# Swapping side chains on a nanobody against a C-deglycosylation enzyme

The target is the beta subunit of a C-deglycosylation enzyme from Microbacteriaceae.

Target sequence: MTRPELLLGPDAAVAGPGGLEVRIRQPWYRSLPLTSVLGVTVAIDGEDVPADAIRLRVNGRSRTFDELAEVWDEVWFIQDEGAVEIAGVERAAGDDVDVSVEIELRFPYIIIDGVGPLTRRTDARRTLSVQENRP

Starting nanobody binder, numbered sequentially along the chain: ELQLVESGGGLVQAGGSLTVSCAASGSGYQILLMGWSRQAPGKERELVAEIINNGMTDYADTVKGRFTISRDNAKNTLYLQMNSLKPEDTAMYYCAALVYDLRTGEVPDYWGQGTQVTVSG

Modelled complex:
Amino acid sequence: MTRPELLLGPDAAVAGPGGLEVRIRQPWYRSLPLTSVLGVTVAIDGEDVPADAIRLRVNGRSRTFDELAEVWDEVWFIQDEGAVEIAGVERAAGDDVDVSVEIELRFPYIIIDGVGPLTRRTDARRTLSVQENRP
Amino acid sequence: ELQLVESGGGLVQAGGSLTVSCAASGSGYQILLMGWSRQAPGKERELVAEIINNGMTDYADTVKGRFTISRDNAKNTLYLQMNSLKPEDTAMYYCAALVYDLRTGEVPDYWGQGTQVTVSG
Repeated sequence: MTRPELLLGPDAAVAGPGGLEVRIRQPWYRSLPLTSVLGVTVAIDGEDVPADAIRLRVNGRSRTFDELAEVWDEVWFIQDEGAVEIAGVERAAGDDVDVSVEIELRFPYIIIDGVGPLTRRTDARRTLSVQENRP
Repeated sequence: ELQLVESGGGLVQAGGSLTVSCAASGSGYQILLMGWSRQAPGKERELVAEIINNGMTDYADTVKGRFTISRDNAKNTLYLQMNSLKPEDTAMYYCAALVYDLRTGEVPDYWGQGTQVTVSG
């Protein structure tokens, strides 16, 4: 069914050029259009990251969630990681970090009668060692 | 609470066929999709097939063309027809359902206890 264990892997925390990145995979078995990514929230070491500090990099482009809602012609393929870029949070490779992430997805092909398309929130939390940036 | 009970597992020779069934019972839910997963000894559980409430199906590559998932909505029963069985299909087969809880608006998963399928060469 769903694959919540995929959302946050053991090597997901990466020291990126603009700050900490959290690599995520869809907790689902099907690719989804980018307009189906309704949001991602992140907490680092127990502190919530403001939404305006978060961008998602998929298909080689970093976007806010408002921007993603307009990208009707792209798909997030199930085998690809997304990179959650977190402005203003710096961690060095080798540091430990407590990462909590929640993603909200819409499934346009699954209709709840009387409600509309299924939406689901999936969350994961791990203590991770920050990895060196890998292109 | 939704309950899922699998049946129809057993021993079958390689090349043979077998149908497993899953009876769903309970009220207060809208079933959004149902599916079959399997777990062989020493391996992770893997998705085999699923069917969503609009009738669309999907299959693991390892079973495409050999397995068919179907659902009888009147009996609230899920089926998996398994043809051309191989020893590597030997596993515990679990029924699962993703549902909309009409009381709470939550979307929980439910799992059965499993039914064993053993394919001998």

Nothing here is measured: every structure and every effect on binding is a model's prediction.

## 1. Variant L98I/L102R

Bottom line on L98I/L102R: predicted binding is about the same. In the binder's CDR3, Leu98 only grazes the target, whereas Ile98 rests against target Met1, Trp28 and Arg120. Binder position 102 makes no lasting contact as either leucine or arginine. The added contacts bring no clear benefit, so the starting design remains the template, the best design so far on which the next variant is built.

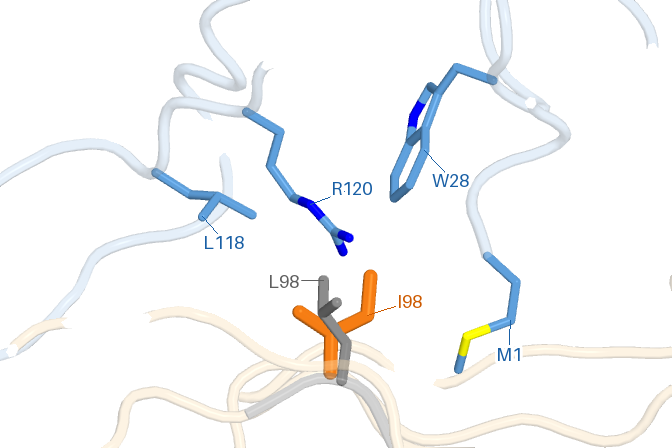
L98I beside target Met1, Trp28, Leu118 and Arg120, with the old side chain gray, the new one orange and target residues blue. Only one of the repeated predictions is pictured each time, with dashes for its possible hydrogen bonds; the discussion ignores those that don't recur across predictions.

## 2. Variant Q30K/L33F

Under Q30K/L33F, predicted binding to the target is far worse. In the template's CDR1, Gln30 lies against target Ile112 and Asp113 and hydrogen-bonds to the latter's backbone, while binder Leu33 touches target Met1. A lysine near an aspartate sounds attractive, but the variant cannot be placed reliably on the target, so no contacts explain the loss. Both swaps are dropped.

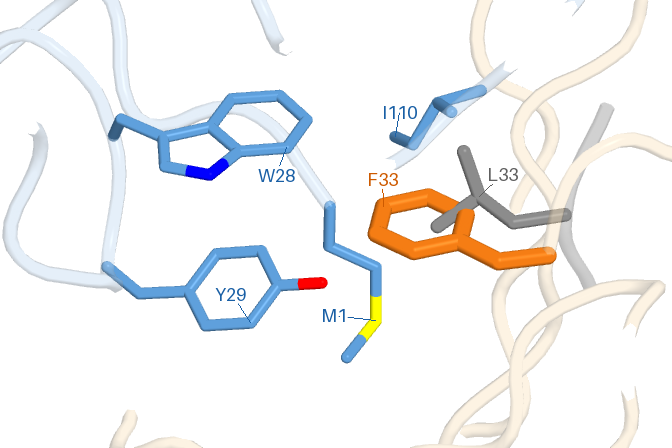
L33F with target Met1, Trp28, Tyr29 and Ile110.

## 3. Variant N53K/L98V

Taken on its own, the N53K/L98V pair appears binding-neutral in the model. In the binder's CDR2, Lys53 keeps asparagine's hydrogen bond to the backbone of target Ile111 and adds a salt bridge to target Asp113. Binder Val98 sits more firmly on target Met1 than leucine does. The chemistry looks complementary, yet yields no clear gain, and the template stays.

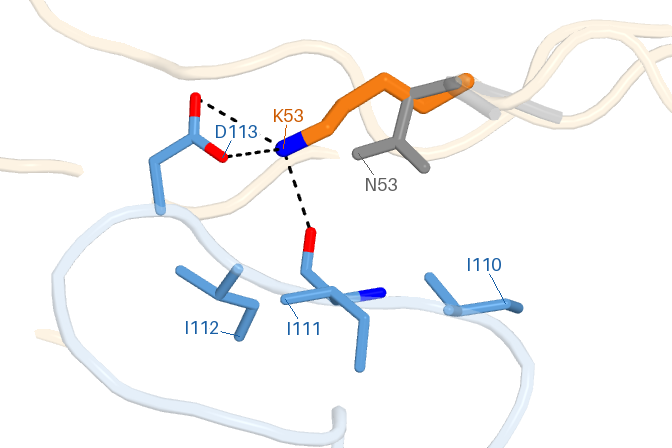
N53K beside target Ile110, Ile111, Ile112 and Asp113.

## 4. Variant V107W/D109Q

V107W/D109Q is predicted to disfavor complex formation. In CDR3, binder Trp107 extends valine's contact with target Leu118 to target Thr119 and Arg120. Binder Gln109, replacing a loosely engaged aspartate, meets target Met1 and hydrogen-bonds to the backbone of target Thr2. However, binder Gln30 loses its packing against target Ile112, so the local gains may come at a cost elsewhere. Neither swap is kept.

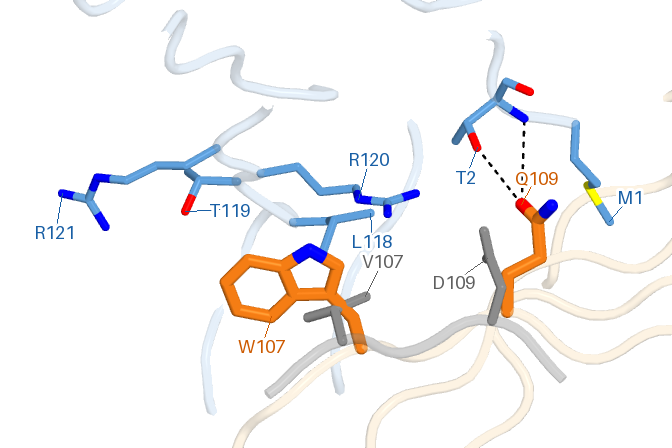
V107W/D109Q with target Met1, Thr2, Leu118, Thr119 and Arg120.

## 5. Variant E50G/D109N

Flag on E50G/D109N: possibly no change in predicted affinity. Glycine removes the contact between binder Glu50, in CDR2, and target Tyr29, while binder Asn109 only brushes target Met1. Neither acidic side chain seems essential in this template, which is left as it is.

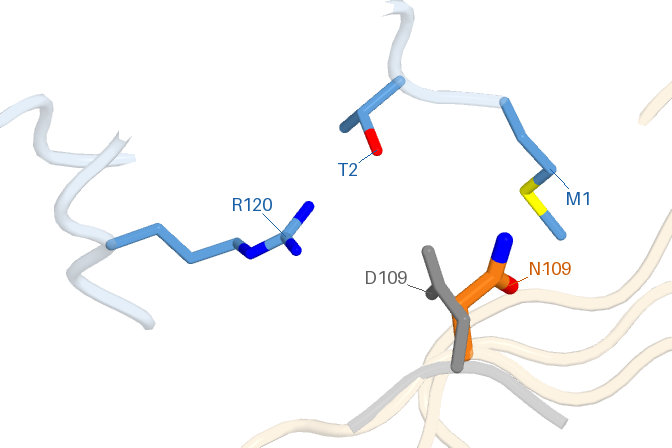
D109N near target Met1, Thr2 and Arg120.

## 6. Variant T57I/D58Y

With T57I/D58Y, predicted binding improves. In CDR2, binder Thr57 hardly reaches target Arg30, whereas Ile57 hydrogen-bonds to it through its own backbone. Binder Tyr58 gives up aspartate's salt bridge to that arginine but stays against target Tyr29. An aromatic ring may suit this aromatic neighbor better than a carboxylate does, though the two swaps are not separated here. Both enter the template.

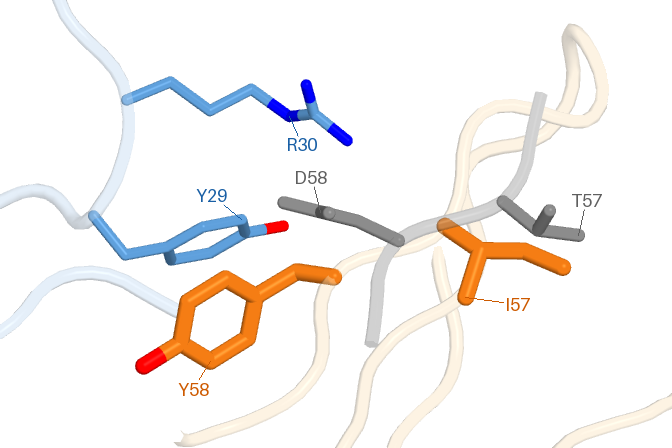
T57I/D58Y beside target Tyr29 and Arg30.

## 7. Variant N53K/P108Y

Bottom line on N53K/P108Y: improved binding is predicted. Binder Lys53 again adds a salt bridge to target Asp113 while preserving the hydrogen bond to the backbone of target Ile111. Binder position 108, in CDR3, has no stable contact before or after. It is tempting to credit the salt bridge, but it also forms in the neutral variant 3, so the contacts do not fully explain the gain. Both swaps are carried forward.

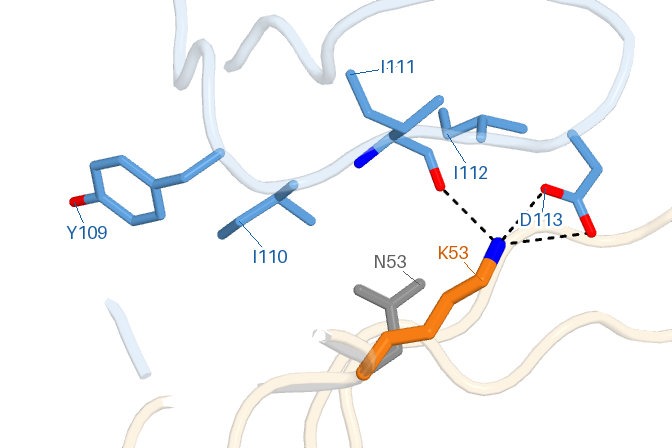
N53K alongside the target stretch from Tyr109 to Asp113.

## 8. Variant I52Y/A97L

Under I52Y/A97L, modelled binding is worse. In CDR2, binder Tyr52 retains isoleucine's packing against target Tyr109 and Ile110 and also reaches target Arg30, while binder Met56 loses its contact with that arginine. The larger ring may displace a useful neighbor. Binder position 97, in CDR3, skims target Met1 either way, though its added bulk could also matter. The template is unchanged.

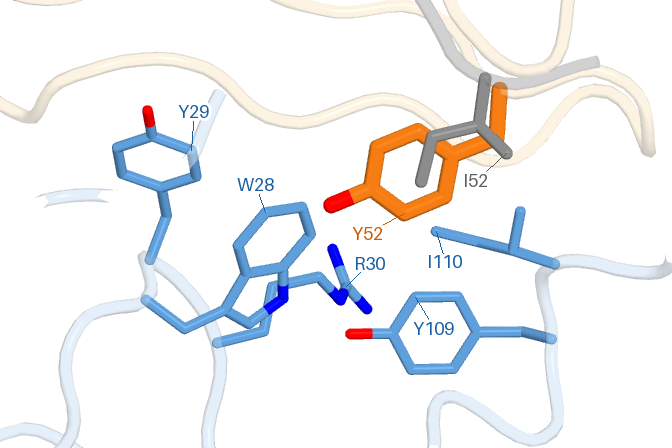
I52Y among target Trp28, Tyr29, Arg30, Tyr109 and Ile110.

## 9. Variant L33F/N54P

Taken as a pair, L33F/N54P appears to disfavor binding in the model. Binder Phe33 presses against target Met1, Trp28 and Ile110, which leucine only grazes. Binder Pro54, however, cannot donate asparagine's hydrogen bond to the backbone of target Tyr109, and binder Lys53 loses both its hydrogen bond and its salt bridge. Proline may reshape this part of CDR2, outweighing the extra packing. Both swaps are set aside.

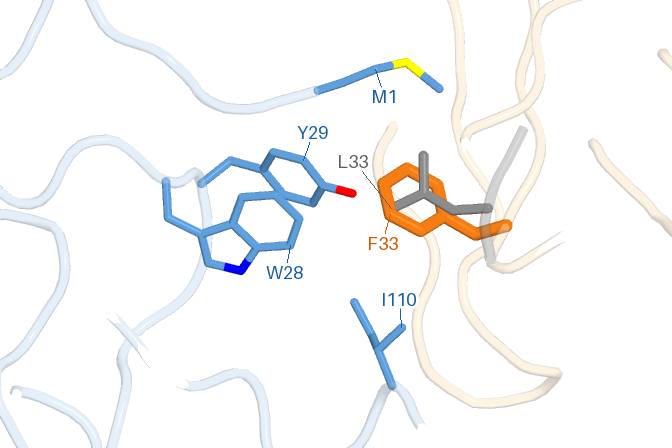
L33F near target Met1, Trp28, Tyr29 and Ile110.

## 10. Variant A97F/V107L

A97F/V107L is expected to leave complex formation about the same. Despite its size, binder Phe97 makes no more than alanine's glancing contact with target Met1. Binder Leu107 covers target Leu118 as valine does, suggesting that either aliphatic side chain suits this hydrophobic spot. Neither swap is adopted.

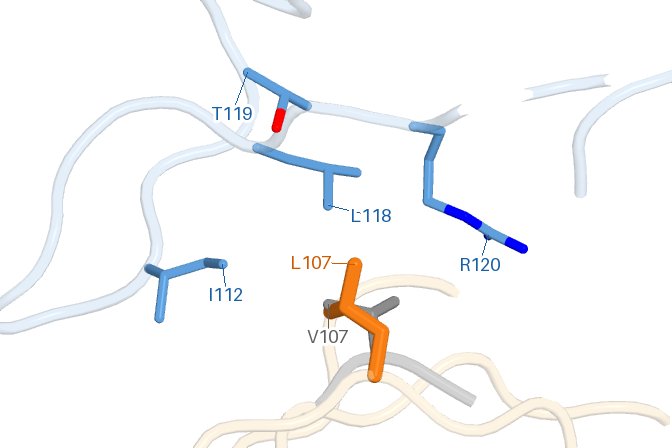
V107L with target Ile112, Leu118, Thr119 and Arg120.

## 11. Variant N54L/D109G

Flag on N54L/D109G: a large predicted affinity loss. Binder Leu54 lacks the side-chain amide that bonds to the backbone of target Tyr109. In the current template, binder Asp109 rests on target Met1 and forms a salt bridge with target Arg120, and glycine does neither. Removing polar anchors from two loops at once plausibly explains the size of the drop. The template keeps both original residues.

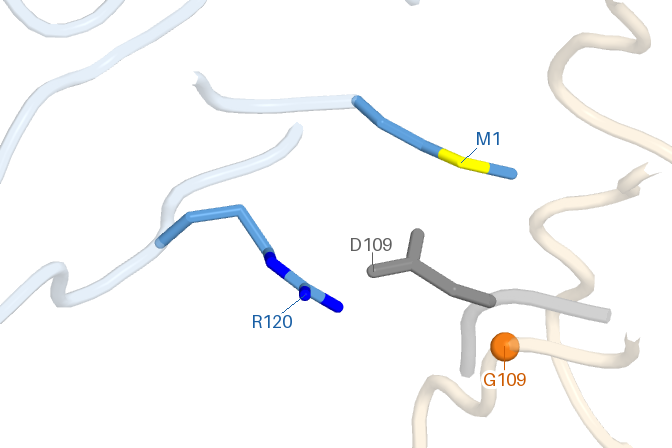
D109G near target Met1 and Arg120.

## 12. Variant K53N/Y58D

With K53N/Y58D, predicted binding weakens. Both swaps restore starting residues. Binder Asn53 loses the salt bridge to target Asp113, while binder Asp58 trades packing against target Tyr29 for a salt bridge to target Arg30. Binder Met56 and Ile57 also let go of that arginine. This supports Lys53 and Tyr58 as a pair, without showing which matters more, and both stay in the template.

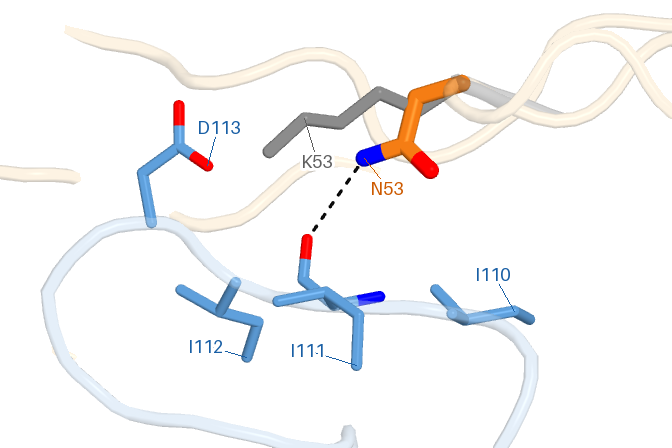
K53N beside target Ile110, Ile111, Ile112 and Asp113.

## 13. Variant L33M/I57E/Y58V

Bottom line on L33M/I57E/Y58V: poorer predicted binding. Binder Met33 engages target Met1, Trp28 and Tyr29 more fully than leucine does. Binder Glu57, despite its complementary charge, loses the backbone hydrogen bond to target Arg30 and forms no salt bridge. Binder Val58 still meets target Tyr29, but with a smaller side chain. A looser CDR2 may be the cause, and the template stands.

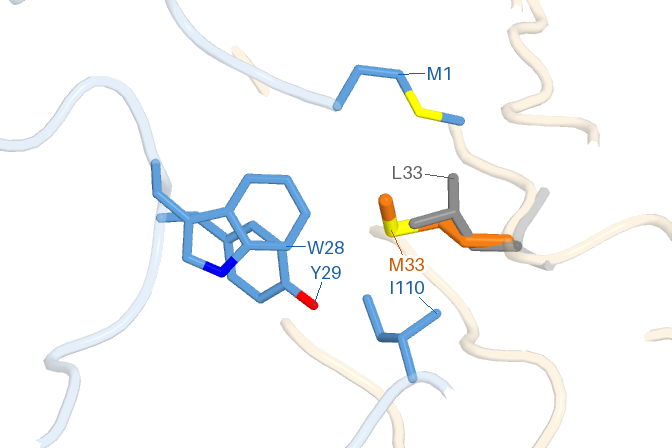
L33M among target Met1, Trp28, Tyr29 and Ile110.

## 14. Variant Q30E/I57T/L98V

Under Q30E/I57T/L98V, computed binding is better. Binder Glu30 keeps glutamine's contacts with target Ile112 and Asp113, although it brings a like charge close to that aspartate. Binder Thr57 retains the backbone hydrogen bond to target Arg30, so that bond does not require isoleucine. Binder Val98 turns leucine's light touch on target Met1 into steady packing. This may help, but L98V also appears in the neutral variant 3, and no single swap can take the credit. All three join the template.

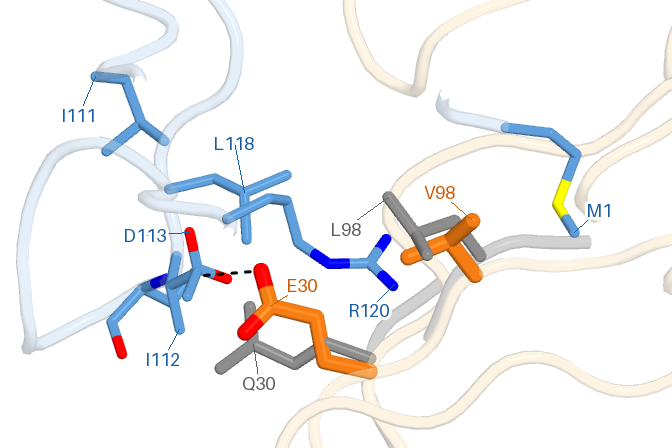
Q30E/L98V with target Met1, Ile112, Asp113, Leu118 and Arg120.

## 15. Variant L33V/V98A

Taken together, L33V/V98A appears to weaken predicted binding. Binder Ala98 gives up valine's packing against target Met1, and binder Val33 loses leucine's faint contact with target Trp28. Binder Met56 also leaves target Arg30. Shortening both side chains may leave the space around the target's N-terminus underfilled. Neither swap is retained.

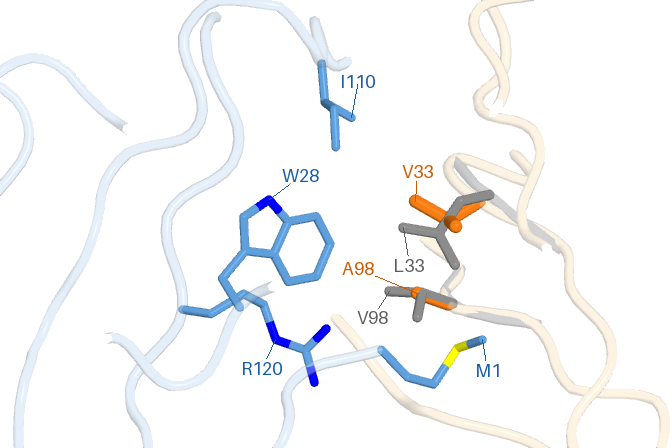
L33V/V98A near target Met1, Trp28, Ile110 and Arg120.

## 16. Variant Y58F/D109L

Y58F/D109L is predicted to strongly disfavor complex formation. No reliable arrangement of the complex emerges, so any explanation rests on the template's contacts. Binder Phe58 would keep a ring for target Tyr29 but lose the hydroxyl, and binder Leu109 could not replace aspartate's salt bridge to target Arg120. The lost charge is a reasonable suspect, though it is not isolated. Both swaps are discarded.

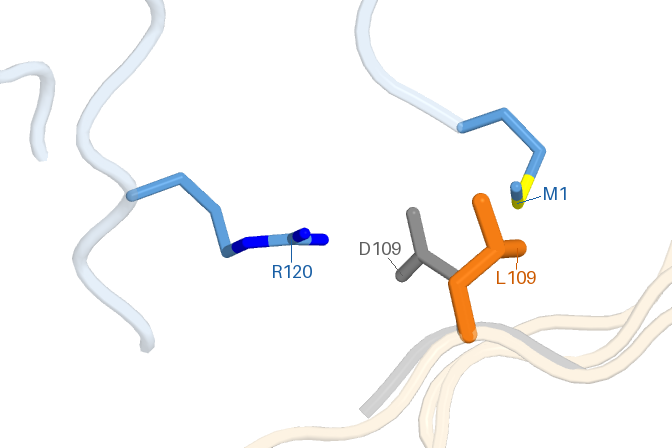
D109L laid onto the template's pose, with target Met1 and Arg120.

## 17. Variant L33V/T57Q/V98F

Flag on L33V/T57Q/V98F: a steep loss of modelled affinity. Binder Val33 now rests on target Met1, and binder Phe98 reaches beyond that methionine to target Leu118 and Arg120. Meanwhile, binder Leu32 and Asp109 lose their packing against target Leu118 and Met1, respectively, perhaps crowded out by the ring. Target Arg30 also loses its hydrogen bond with binder position 57 and its contact with binder Met56. The template is unchanged.

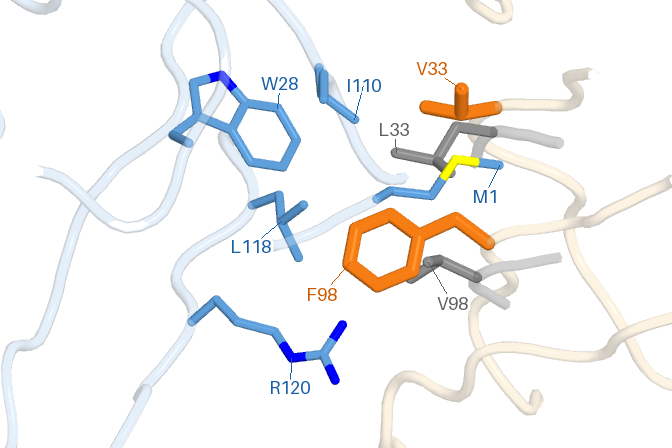
L33V/V98F among target Met1, Trp28, Ile110, Leu118 and Arg120.

## The final design and what the predictions favor

The best design is variant 14, which carries Q30E/N53K/D58Y/L98V/P108Y relative to the start. It is predicted to bind far better than the starting nanobody, with a confidently modelled interface.

Final sequence: ELQLVESGGGLVQAGGSLTVSCAASGSGYEILLMGWSRQAPGKERELVAEIIKNGMTYYADTVKGRFTISRDNAKNTLYLQMNSLKPEDTAMYYCAAVVYDLRTGEVYDYWGQGTQVTVSG

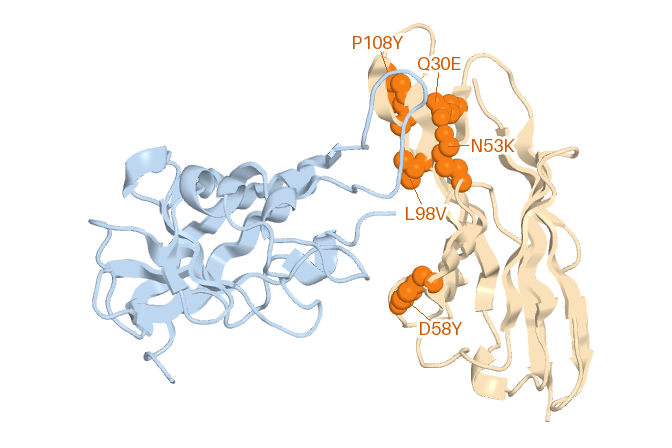
The whole final complex, with the target pale blue, the binder pale orange and side chains that differ from the start as orange spheres.

This site consists mostly of target loops, offering hydrophobic side chains, exposed backbone and a few charges. Because every variant combines swaps, preferences at single positions are inferences.

Along the target loop from Tyr109 to Leu118, the predictions favor hydrophobic packing from binder Leu32, Ile52, Tyr100 and Val107, with leucine tolerated at 107. They also favor polar side chains that bond to the target's backbone, as at binder Lys53 and Asn54, with the lysine additionally pairing with target Asp113. Binder position 30 holds its contacts as either glutamine or glutamate.

At target Tyr29 and Arg30, the favored arrangement is an aromatic binder Tyr58, packing from binder Met56 and a backbone hydrogen bond from threonine or isoleucine at binder position 57. At target Met1 and Arg120, it is a compact binder Val98 and an acidic binder Asp109. Asparagine is tolerated at 109 in the starting design, but both variants that remove the template's established salt bridge fare far worse.

The predictions argue against proline or leucine at binder position 54, bulky rings at 52, 98 or 107, and shrinking 98 to alanine. They also favor leaving binder Leu33 alone, since every variant that replaces it does worse, even when local packing grows. Extra contact at one position tends not to pay when it costs established contacts elsewhere.